Designing a minibinder against a NifU-like protein

The surface that our binder covers, on a NifU-like protein from Planctomycetaceae, is a patch of phenylalanine and methionine side chains, bordered by charged residues and a glycine-rich loop. The binder has 89 residues and meets this surface with its first and third helices.

Target sequence: MGRFSDVLMDHFTYPRNSGALEAPDRVGLAGSPGQGPFMSLHLRLEGRTVAAARFQTYGCGASIAAGSMLTEMVVGRTVDECRALTAERLSEALEGFPPDKLHCPVLAVAALHRALEGDA

Starting binder: MSEEEREFIRRYMFQQVSFMKEVVDELRRRSPDGEDDILRDLDELEDFIDEVREALEGNSPEAFRLLMKLLNRLRRLFERVKRAARRRR

Computed backbone of the complex, before any changes:
Amino acid sequence: MGRFSDVLMDHFTYPRNSGALEAPDRVGLAGSPGQGPFMSLHLRLEGRTVAAARFQTYGCGASIAAGSMLTEMVVGRTVDECRALTAERLSEALEGFPPDKLHCPVLAVAALHRALEGDA
Amino acid sequence: MSEEEREFIRRYMFQQVSFMKEVVDELRRRSPDGEDDILRDLDELEDFIDEVREALEGNSPEAFRLLMKLLNRLRRLFERVKRAARRRR
Repeated sequence: MGRFSDVLMDHFTYPRNSGALEAPDRVGLAGSPGQGPFMSLHLRLEGRTVAAARFQTYGCGASIAAGSMLTEMVVGRTVDECRALTAERLSEALEGFPPDKLHCPVLAVAALHRALEGDA
Repeated sequence: MSEEEREFIRRYMFQQVSFMKEVVDELRRRSPDGEDDILRDLDELEDFIDEVREALEGNSPEAFRLLMKLLNRLRRLFERVKRAARRRR
């Protein structure tokens, strides 16, 4: 039994959607910028659907994998579907996190939910 | 860049090196029998991890460049390990 899945290692070594959007419709920040790990998430919306997503994080490598998978899960989904996404679902998509990394998917989902709170 | 921001980034880089060591350990466990080139490259990568760690401890201006080089080496080795595992039949 491995400590990290192949999916998790793939998303760490080849992160998808890393970076920022030039003119995001939504920005979510979670964590402790300048003090500890944090994640920023930029979204572009077309109507009620997420058209593009980008993330940046200064967390451990497992946070990079979490942000990478999160952005893939939300593109093409409605805002309502994205609001319902949980850290458990994100962790399952990466085939699990070791117990000492369970904060990583929480950070990513928190950034998503904060990006979506701005509209009510 | 403030001193606080510089120290935060340095600590972030230490965290990444530690995580990459954990990934190298996992790749070693997954390497198929008879892949001596992969095992040698894993050994060399572990040595490079130590070099990056030392650069961070010494506040070397090269530390970020070395970290990015480490990541690129790790990416390539991960792909080789995946292909070797699929070819094992």

All structures here are predicted, and every effect comes from comparing computed interfaces, with nothing measured.

Problem. On binder helix 1, Gln16 hydrogen-bonds to the backbone of target Gly59 and touches Cys60. Binder Arg30 forms a salt bridge with target Asp6, bonds to the Phe4 backbone and rests on Met9. What do Q16H and R30Y do?

Solution. They are expected to reduce affinity, so we keep the starting design. The binder shifts, putting His16 against target Phe12 and Ile64, and Tyr30 against target Met1 and Gly2. Neither ring restores the lost polar bonds, which may have held the helix in register.

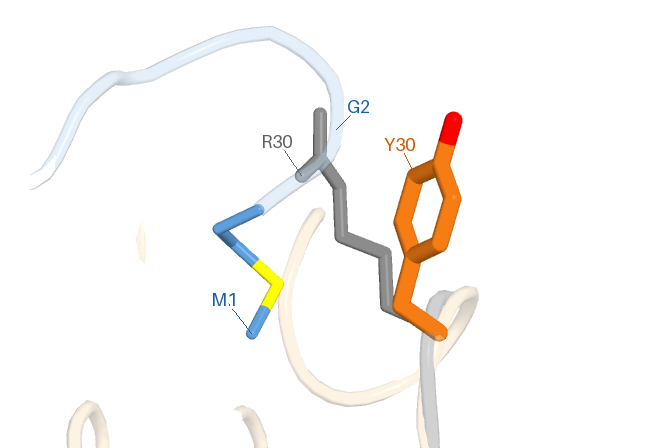
R30Y near target Met1 and Gly2, with the old binder laid onto the new pose, the old side chain gray, the new one orange and the target's residues blue. Throughout, dashed lines are the polar contacts of just the one model drawn; the text follows the consensus of the predictions, so the two can differ.

Problem. On binder helix 3, Phe78 lies across target Met9, Asp10 and Thr13, while Glu79 touches target Tyr14 and sits near the like-charged Asp10. What follows from F78L and E79Q?

Solution. Predicted affinity is about the same, and the pair is not kept. Leu78 reaches only target Met9, and Gln79 grazes target Tyr14. Relief of repulsion may offset the lost packing, or both may matter little.

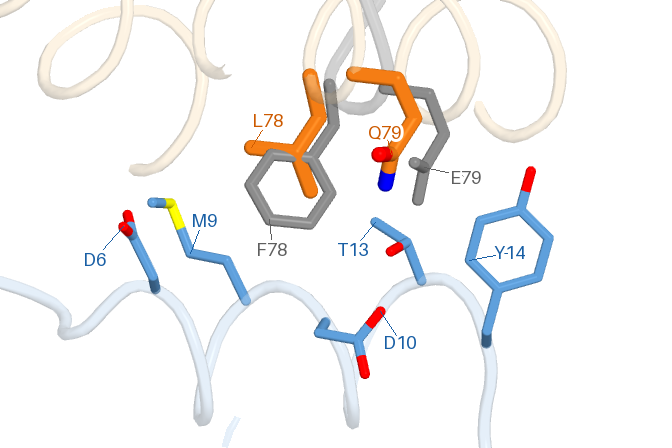
F78L and E79Q beside target Met9, Asp10, Thr13 and Tyr14.

Problem. Binder Phe19, on helix 1, nestles among target Phe4, Phe12, Gly61, Ala62 and Lys101. What if F19I is combined with F78Y, which adds a hydroxyl to the ring beside target Asp10?

Solution. The modelled interface deteriorates sharply. Tyr78 gains a hydrogen bond to the backbone of target Asp10, but Ile19 meets only target Phe12 and Ile64. A shorter, branched side chain probably cannot fill the site the ring occupied, though the two substitutions are not separated here.

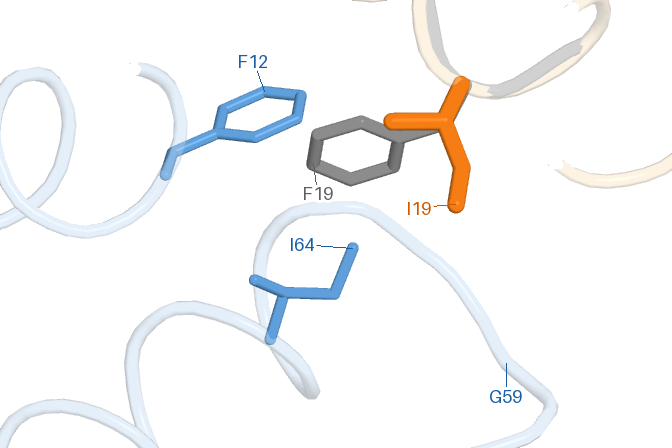
F19I with target Phe12, Gly59 and Ile64, the old binder laid onto the new pose.

Problem. Binder Arg75, on helix 3, lies along target Thr13 and Tyr14 and bonds to the Thr13 backbone. Its neighbour Phe78 also touches target Thr13. How do R75N and F78M fare?

Solution. A large loss of affinity is expected. Yet Asn75 hydrogen-bonds to target Thr13 and Tyr14, and Met78 still touches target Met9 and Thr13. These contacts do not explain so large a drop.

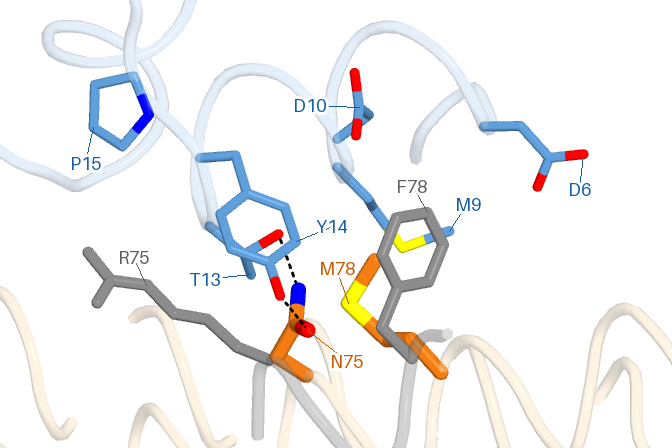
R75N and F78M near target Met9, Asp10, Thr13 and Tyr14.

Problem. Toward opposite ends of binder helix 1, Phe8 covers target Gly34, Gly36 and Tyr58, and Arg29 just brushes target Arg3. What happens with F8A and R29L?

Solution. The modelled interface holds level, and the starting design stays. Neither new residue keeps a lasting contact with the target, which suggests that the original contacts at these edges contribute little.

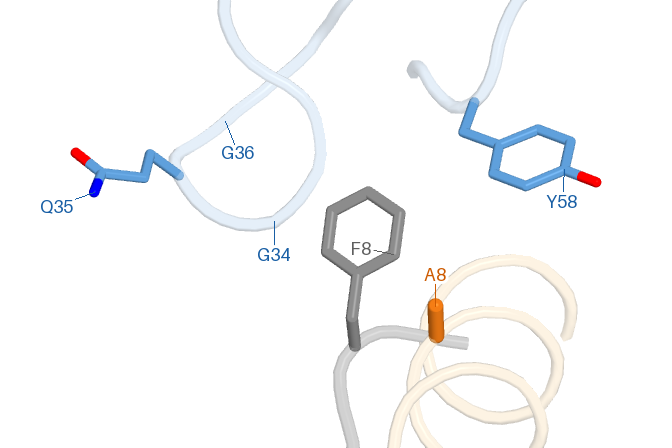
F8A beside target Gly34, Gln35, Gly36 and Tyr58.

Problem. Return to binder Gln16, bonded to target Gly59, and binder Phe78, lying over target Met9, Asp10 and Thr13. What would you expect from Q16V and F78P?

Solution. Computed affinity hardly changes, and neither is carried forward. Val16 touches target Phe12, Pro78 leaves the interface, and binder Tyr12 gains a bond to the backbone of target Thr57. Although proline usually strains a helix, the model appears able to do without both original side chains.

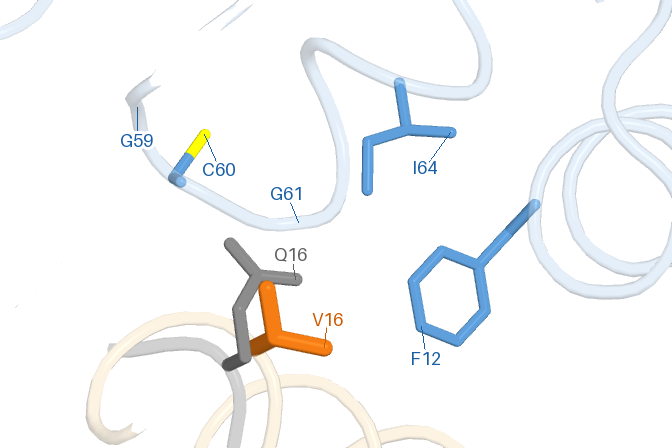
Q16V among target Phe12, Gly59, Cys60, Gly61 and Ile64.

Problem. Binder Phe8 rests by target Tyr58, and binder Phe19 sits against target Phe4, Phe12 and Gly61. What comes of F8I and F19Y?

Solution. The pair is expected to reduce affinity greatly, and the binder can no longer be placed reliably. Since position 8 tolerates even alanine, suspicion falls on Tyr19, whose hydroxyl may find neither room nor a bonding partner in a largely nonpolar site.

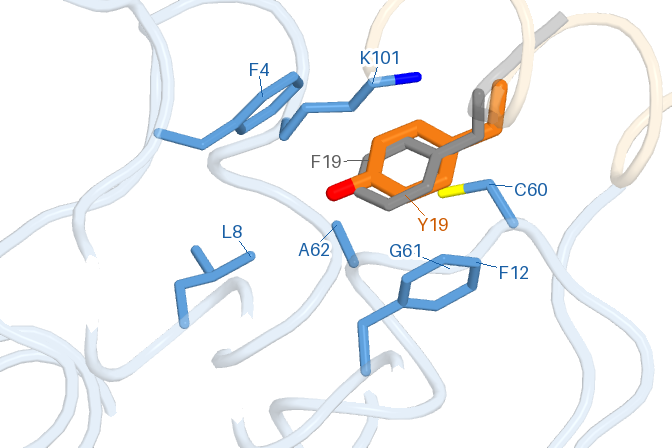
F19Y with target Phe4, Leu8, Phe12, Gly61, Ala62 and Lys101.

Problem. Binder Gln15, on helix 1, only skims target Tyr58, Gly59 and Cys60, while binder Phe8 spans target Gly34, Gly36 and Tyr58. What do F8M and Q15M bring?

Solution. The modelled interface improves, making this the best design so far, and both methionines are carried forward. Met8 keeps contact with target Tyr58, and Met15 settles onto target Gly59. A flexible nonpolar chain plausibly suits the backbone that glycine leaves exposed, but either substitution could be responsible.

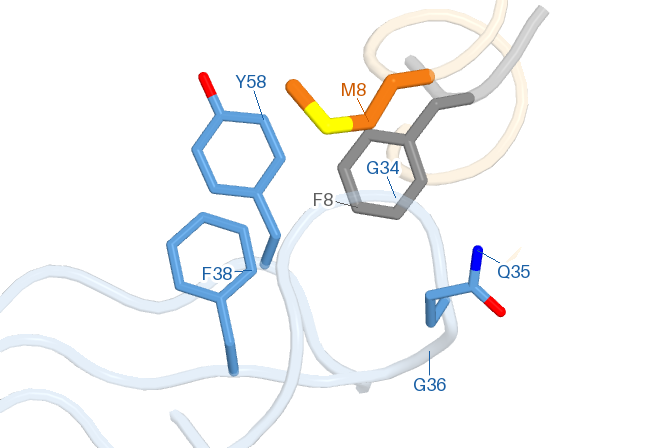
F8M near target Gly34, Gly36, Phe38 and Tyr58.

Problem. In this new binder, Gln16 still bonds to target Gly59, and Phe78 touches target Asp6, Met9 and Asp10. How about Q16R with F78Y?

Solution. Affinity is expected to fall. Tyr78 bonds to the backbone of target Asp10, while Arg16 leaves target Gly59 for Phe12, Pro15 and Ile64. Valine at 16 gave up the same bond without evident cost, so bulk may be the trouble: binder Phe19 also loses touch with target Lys101.

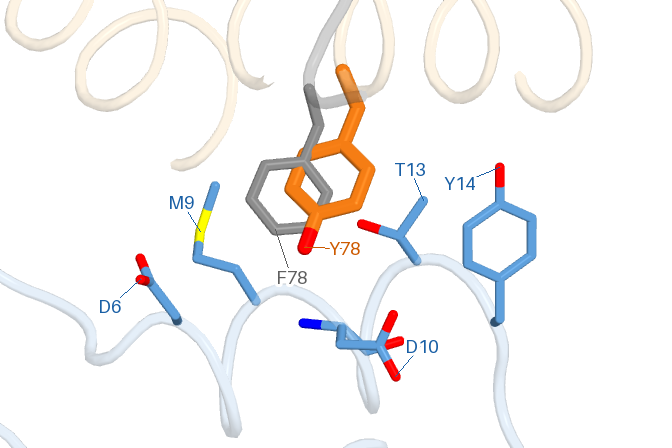
F78Y beside target Asp6, Met9, Asp10, Thr13 and Tyr14.

Problem. Binder Ile9 scarcely reaches target Tyr58, whereas binder Phe19 stretches from target Phe4 and Phe12 to Ala62 and Lys101. What is the effect of I9L and F19L?

Solution. Predicted affinity drops steeply. Leu9 makes no stable contact, and Leu19 keeps target Phe4, Phe12 and Gly61 but loses Ala62 and Lys101. Being hydrophobic seems insufficient at 19, where the reach and flatness of the ring probably count.

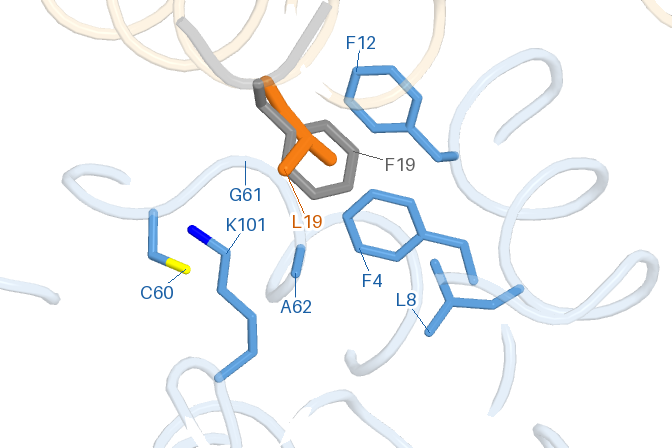
F19L among target Phe4, Phe12, Gly61, Ala62 and Lys101.

Problem. On binder helix 1, Tyr12 leans on target Tyr58 and Gly59. Binder Glu26 touches target Gly2, Arg3 and Met9 and bonds to the Arg3 backbone. Where do Y12L and E26Y lead?

Solution. The modelled interface deteriorates badly. Leu12 retains only target Tyr58, and Tyr26 moves its hydrogen bond to target Asp6. Binder Glu22 also loses its salt bridge to target Lys101, so the larger residue at 26 may be upsetting the neighbouring polar contacts.

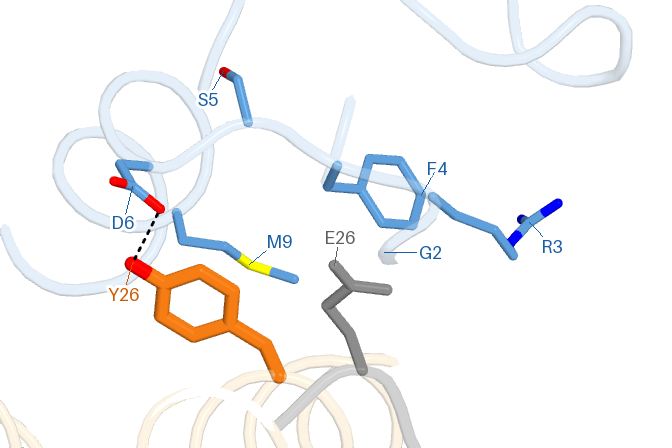
E26Y near target Gly2, Arg3, Asp6 and Met9.

Problem. Binder Val23 fits against target Phe4, Met9 and Phe12, one turn from binder Glu26 and its bond to target Arg3. What do you make of V23W with E26V?

Solution. This design is expected to reduce affinity severely, and its pose is too uncertain to read contacts from. Tryptophan may be too large for the space at 23, and a valine side chain at 26 cannot hydrogen-bond. Either could account for the result.

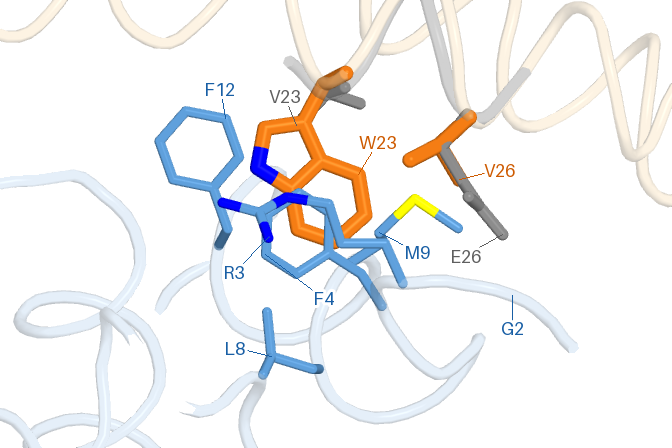
V23W and E26V laid onto the earlier design's pose, with target Arg3, Phe4, Met9 and Phe12.

Problem. Binder Arg29 has a glancing contact with target Arg3, and binder Arg75 bonds to the backbone of target Thr13. What about R29E and R75V?

Solution. Here the modelled interface deteriorates. Glu29 stays clear of the target, and Val75 touches target Thr13 and Tyr14 without the hydrogen bond. Several helix 1 contacts also go, so a short residue at 75 may change how the whole binder sits.

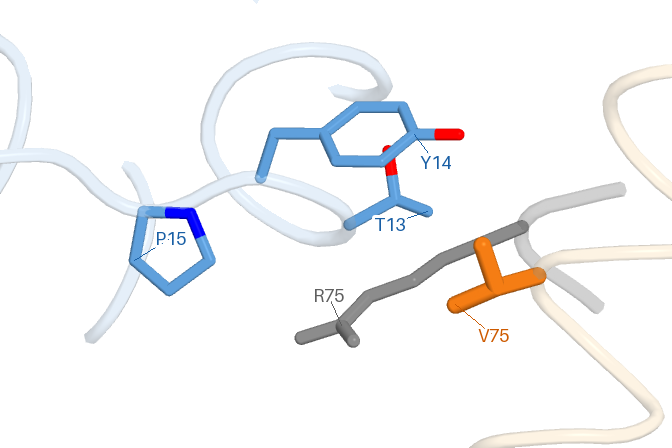
R75V beside target Thr13, Tyr14 and Pro15.

Problem. Take binder Phe19, against target Phe4 and Phe12, together with binder Arg75, along target Thr13 and Tyr14. How does a design with F19V and R75T compare?

Solution. Its expected affinity is far lower, and no dependable pose emerges. Both side chains become short and branched, which probably removes support from both helices at once.

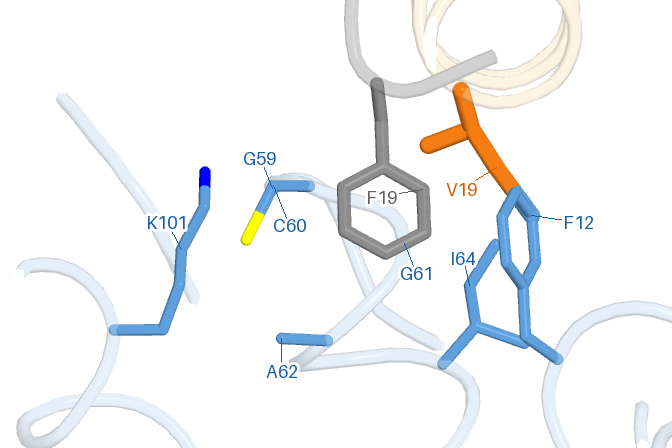
F19V with target Phe12, Gly61, Ala62, Ile64 and Lys101.

Problem. Binder Arg75 holds the backbone of target Thr13, and binder Glu79 remains near the negative charge of target Asp10. What results from R75P and E79L?

Solution. The modelled interface deteriorates greatly, although the charge repulsion is gone. Pro75 still touches target Thr13 and Tyr14, and Leu79 only brushes that tyrosine. Proline is short and may distort helix 3, which would fit the rearranged contacts elsewhere.

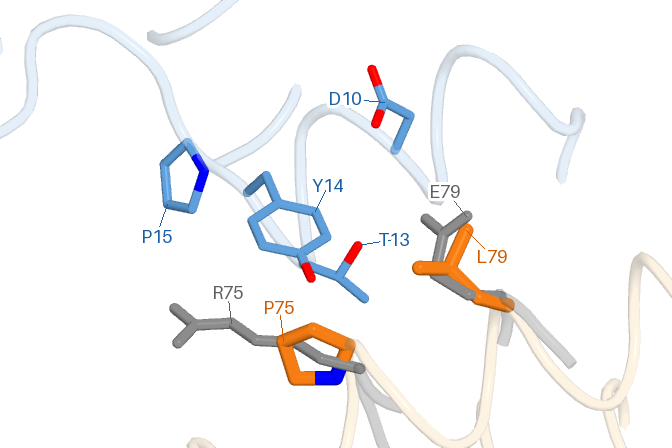
R75P and E79L near target Asp10, Thr13, Tyr14 and Pro15.

Problem. Binder Tyr12 covers target Tyr58 and Gly59, while binder Arg75 both packs against and bonds to target Thr13. What do Y12H and R75Y do?

Solution. Predicted affinity stays much as it was, and the best design so far stands. His12 touches target Tyr58 and bonds to the Gly59 backbone. Tyr75 lies on target Thr13 and Tyr14 with no hydrogen bond, so size may matter more than that bond, unless His12 is compensating.

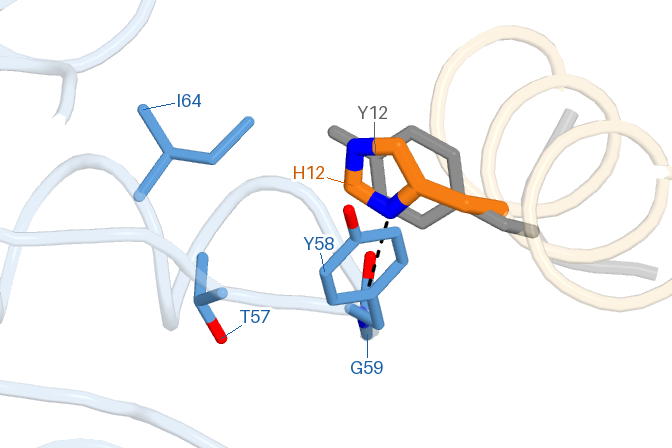
Y12H beside target Thr57, Tyr58, Gly59 and Ile64.

Problem. Binder Arg30 engages target Asp6, Met9 and the Phe4 backbone, while Arg80, on binder helix 3, has no regular target partner. What is your guess for R30K and R80K?

Solution. The pair is expected to enhance affinity, and both lysines join the best design so far. Lys30 keeps the salt bridge to target Asp6 and the contact with Met9 but gives up the backbone bond, and Lys80 stays off the target. Target Phe4 now meets binder Glu26 in place of binder Val23. The slimmer lysine may allow this adjustment, though the contacts offer no clear explanation for the gain.

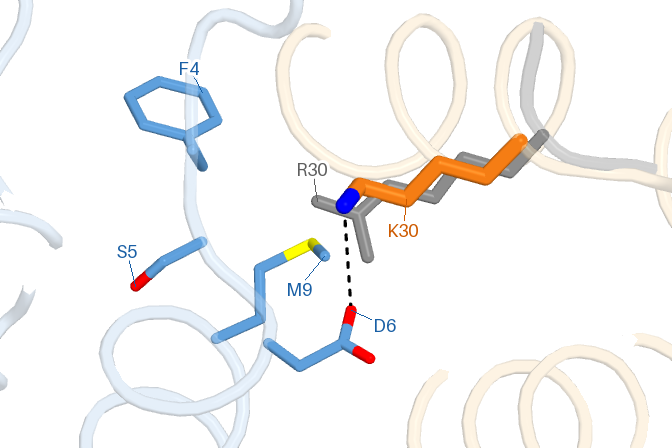
R30K with target Phe4, Ser5, Asp6 and Met9.

Problem. On binder helix 3, Asn72 makes no lasting contact, and Glu79 still lies near target Asp10. How do N72E and E79D turn out?

Solution. The modelled interface is neither better nor worse, so the pair is left behind. Glu72 remains out of contact, and Asp79 touches and hydrogen-bonds to target Tyr14. A bond at the rim probably earns little because water can serve as well.

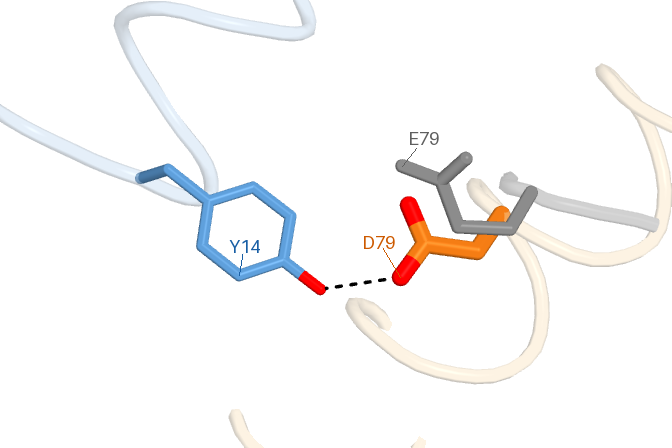
E79D beside target Tyr14.

The best design overall carries F8M, Q15M, R30K and R80K. Its interface is confidently predicted, and it is expected to bind more tightly than the start.

Final binder: MSEEEREMIRRYMFMQVSFMKEVVDELRRKSPDGEDDILRDLDELEDFIDEVREALEGNSPEAFRLLMKLLNRLRRLFEKVKRAARRRR

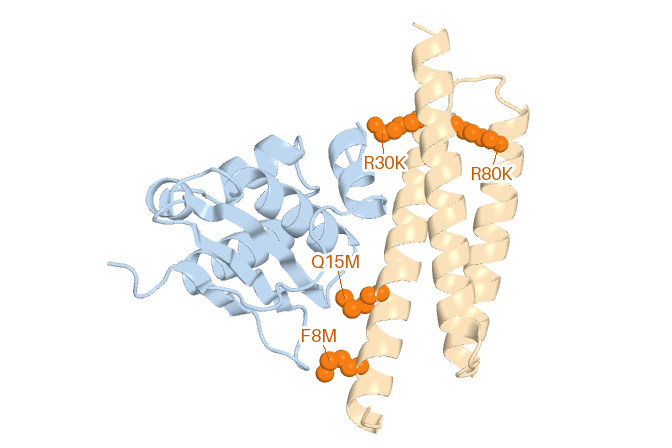
The final complex, with the target pale blue, the binder pale orange and the side chains that differ from the start as orange spheres.

What, then, does this target want? The predictions favor a nonpolar face on binder helix 1, with Phe19, Met20, Val23 and Leu27 covering target Phe4, Met9 and Phe12. The case is strongest for phenylalanine at 19: every design replacing it fares far worse, although each carries a second substitution. Methionines at binder positions 8 and 15 are favored as a pair, with Met15 lying on target Gly59 and Cys60.

Around that core, the favored binder pairs Glu22 with target Arg3 and Lys101, Glu26 with the backbone of target Arg3, and Lys30, introduced along with Lys80, with target Asp6. On helix 3, position 75 seems to need a large side chain, arginine or perhaps tyrosine, over target Thr13 and Tyr14, while binder positions 78 and 79 are more forgiving. The predictions argue against short residues at 75, histidine or arginine at 16, and designs that crowd 23 or give up the glutamate at 26.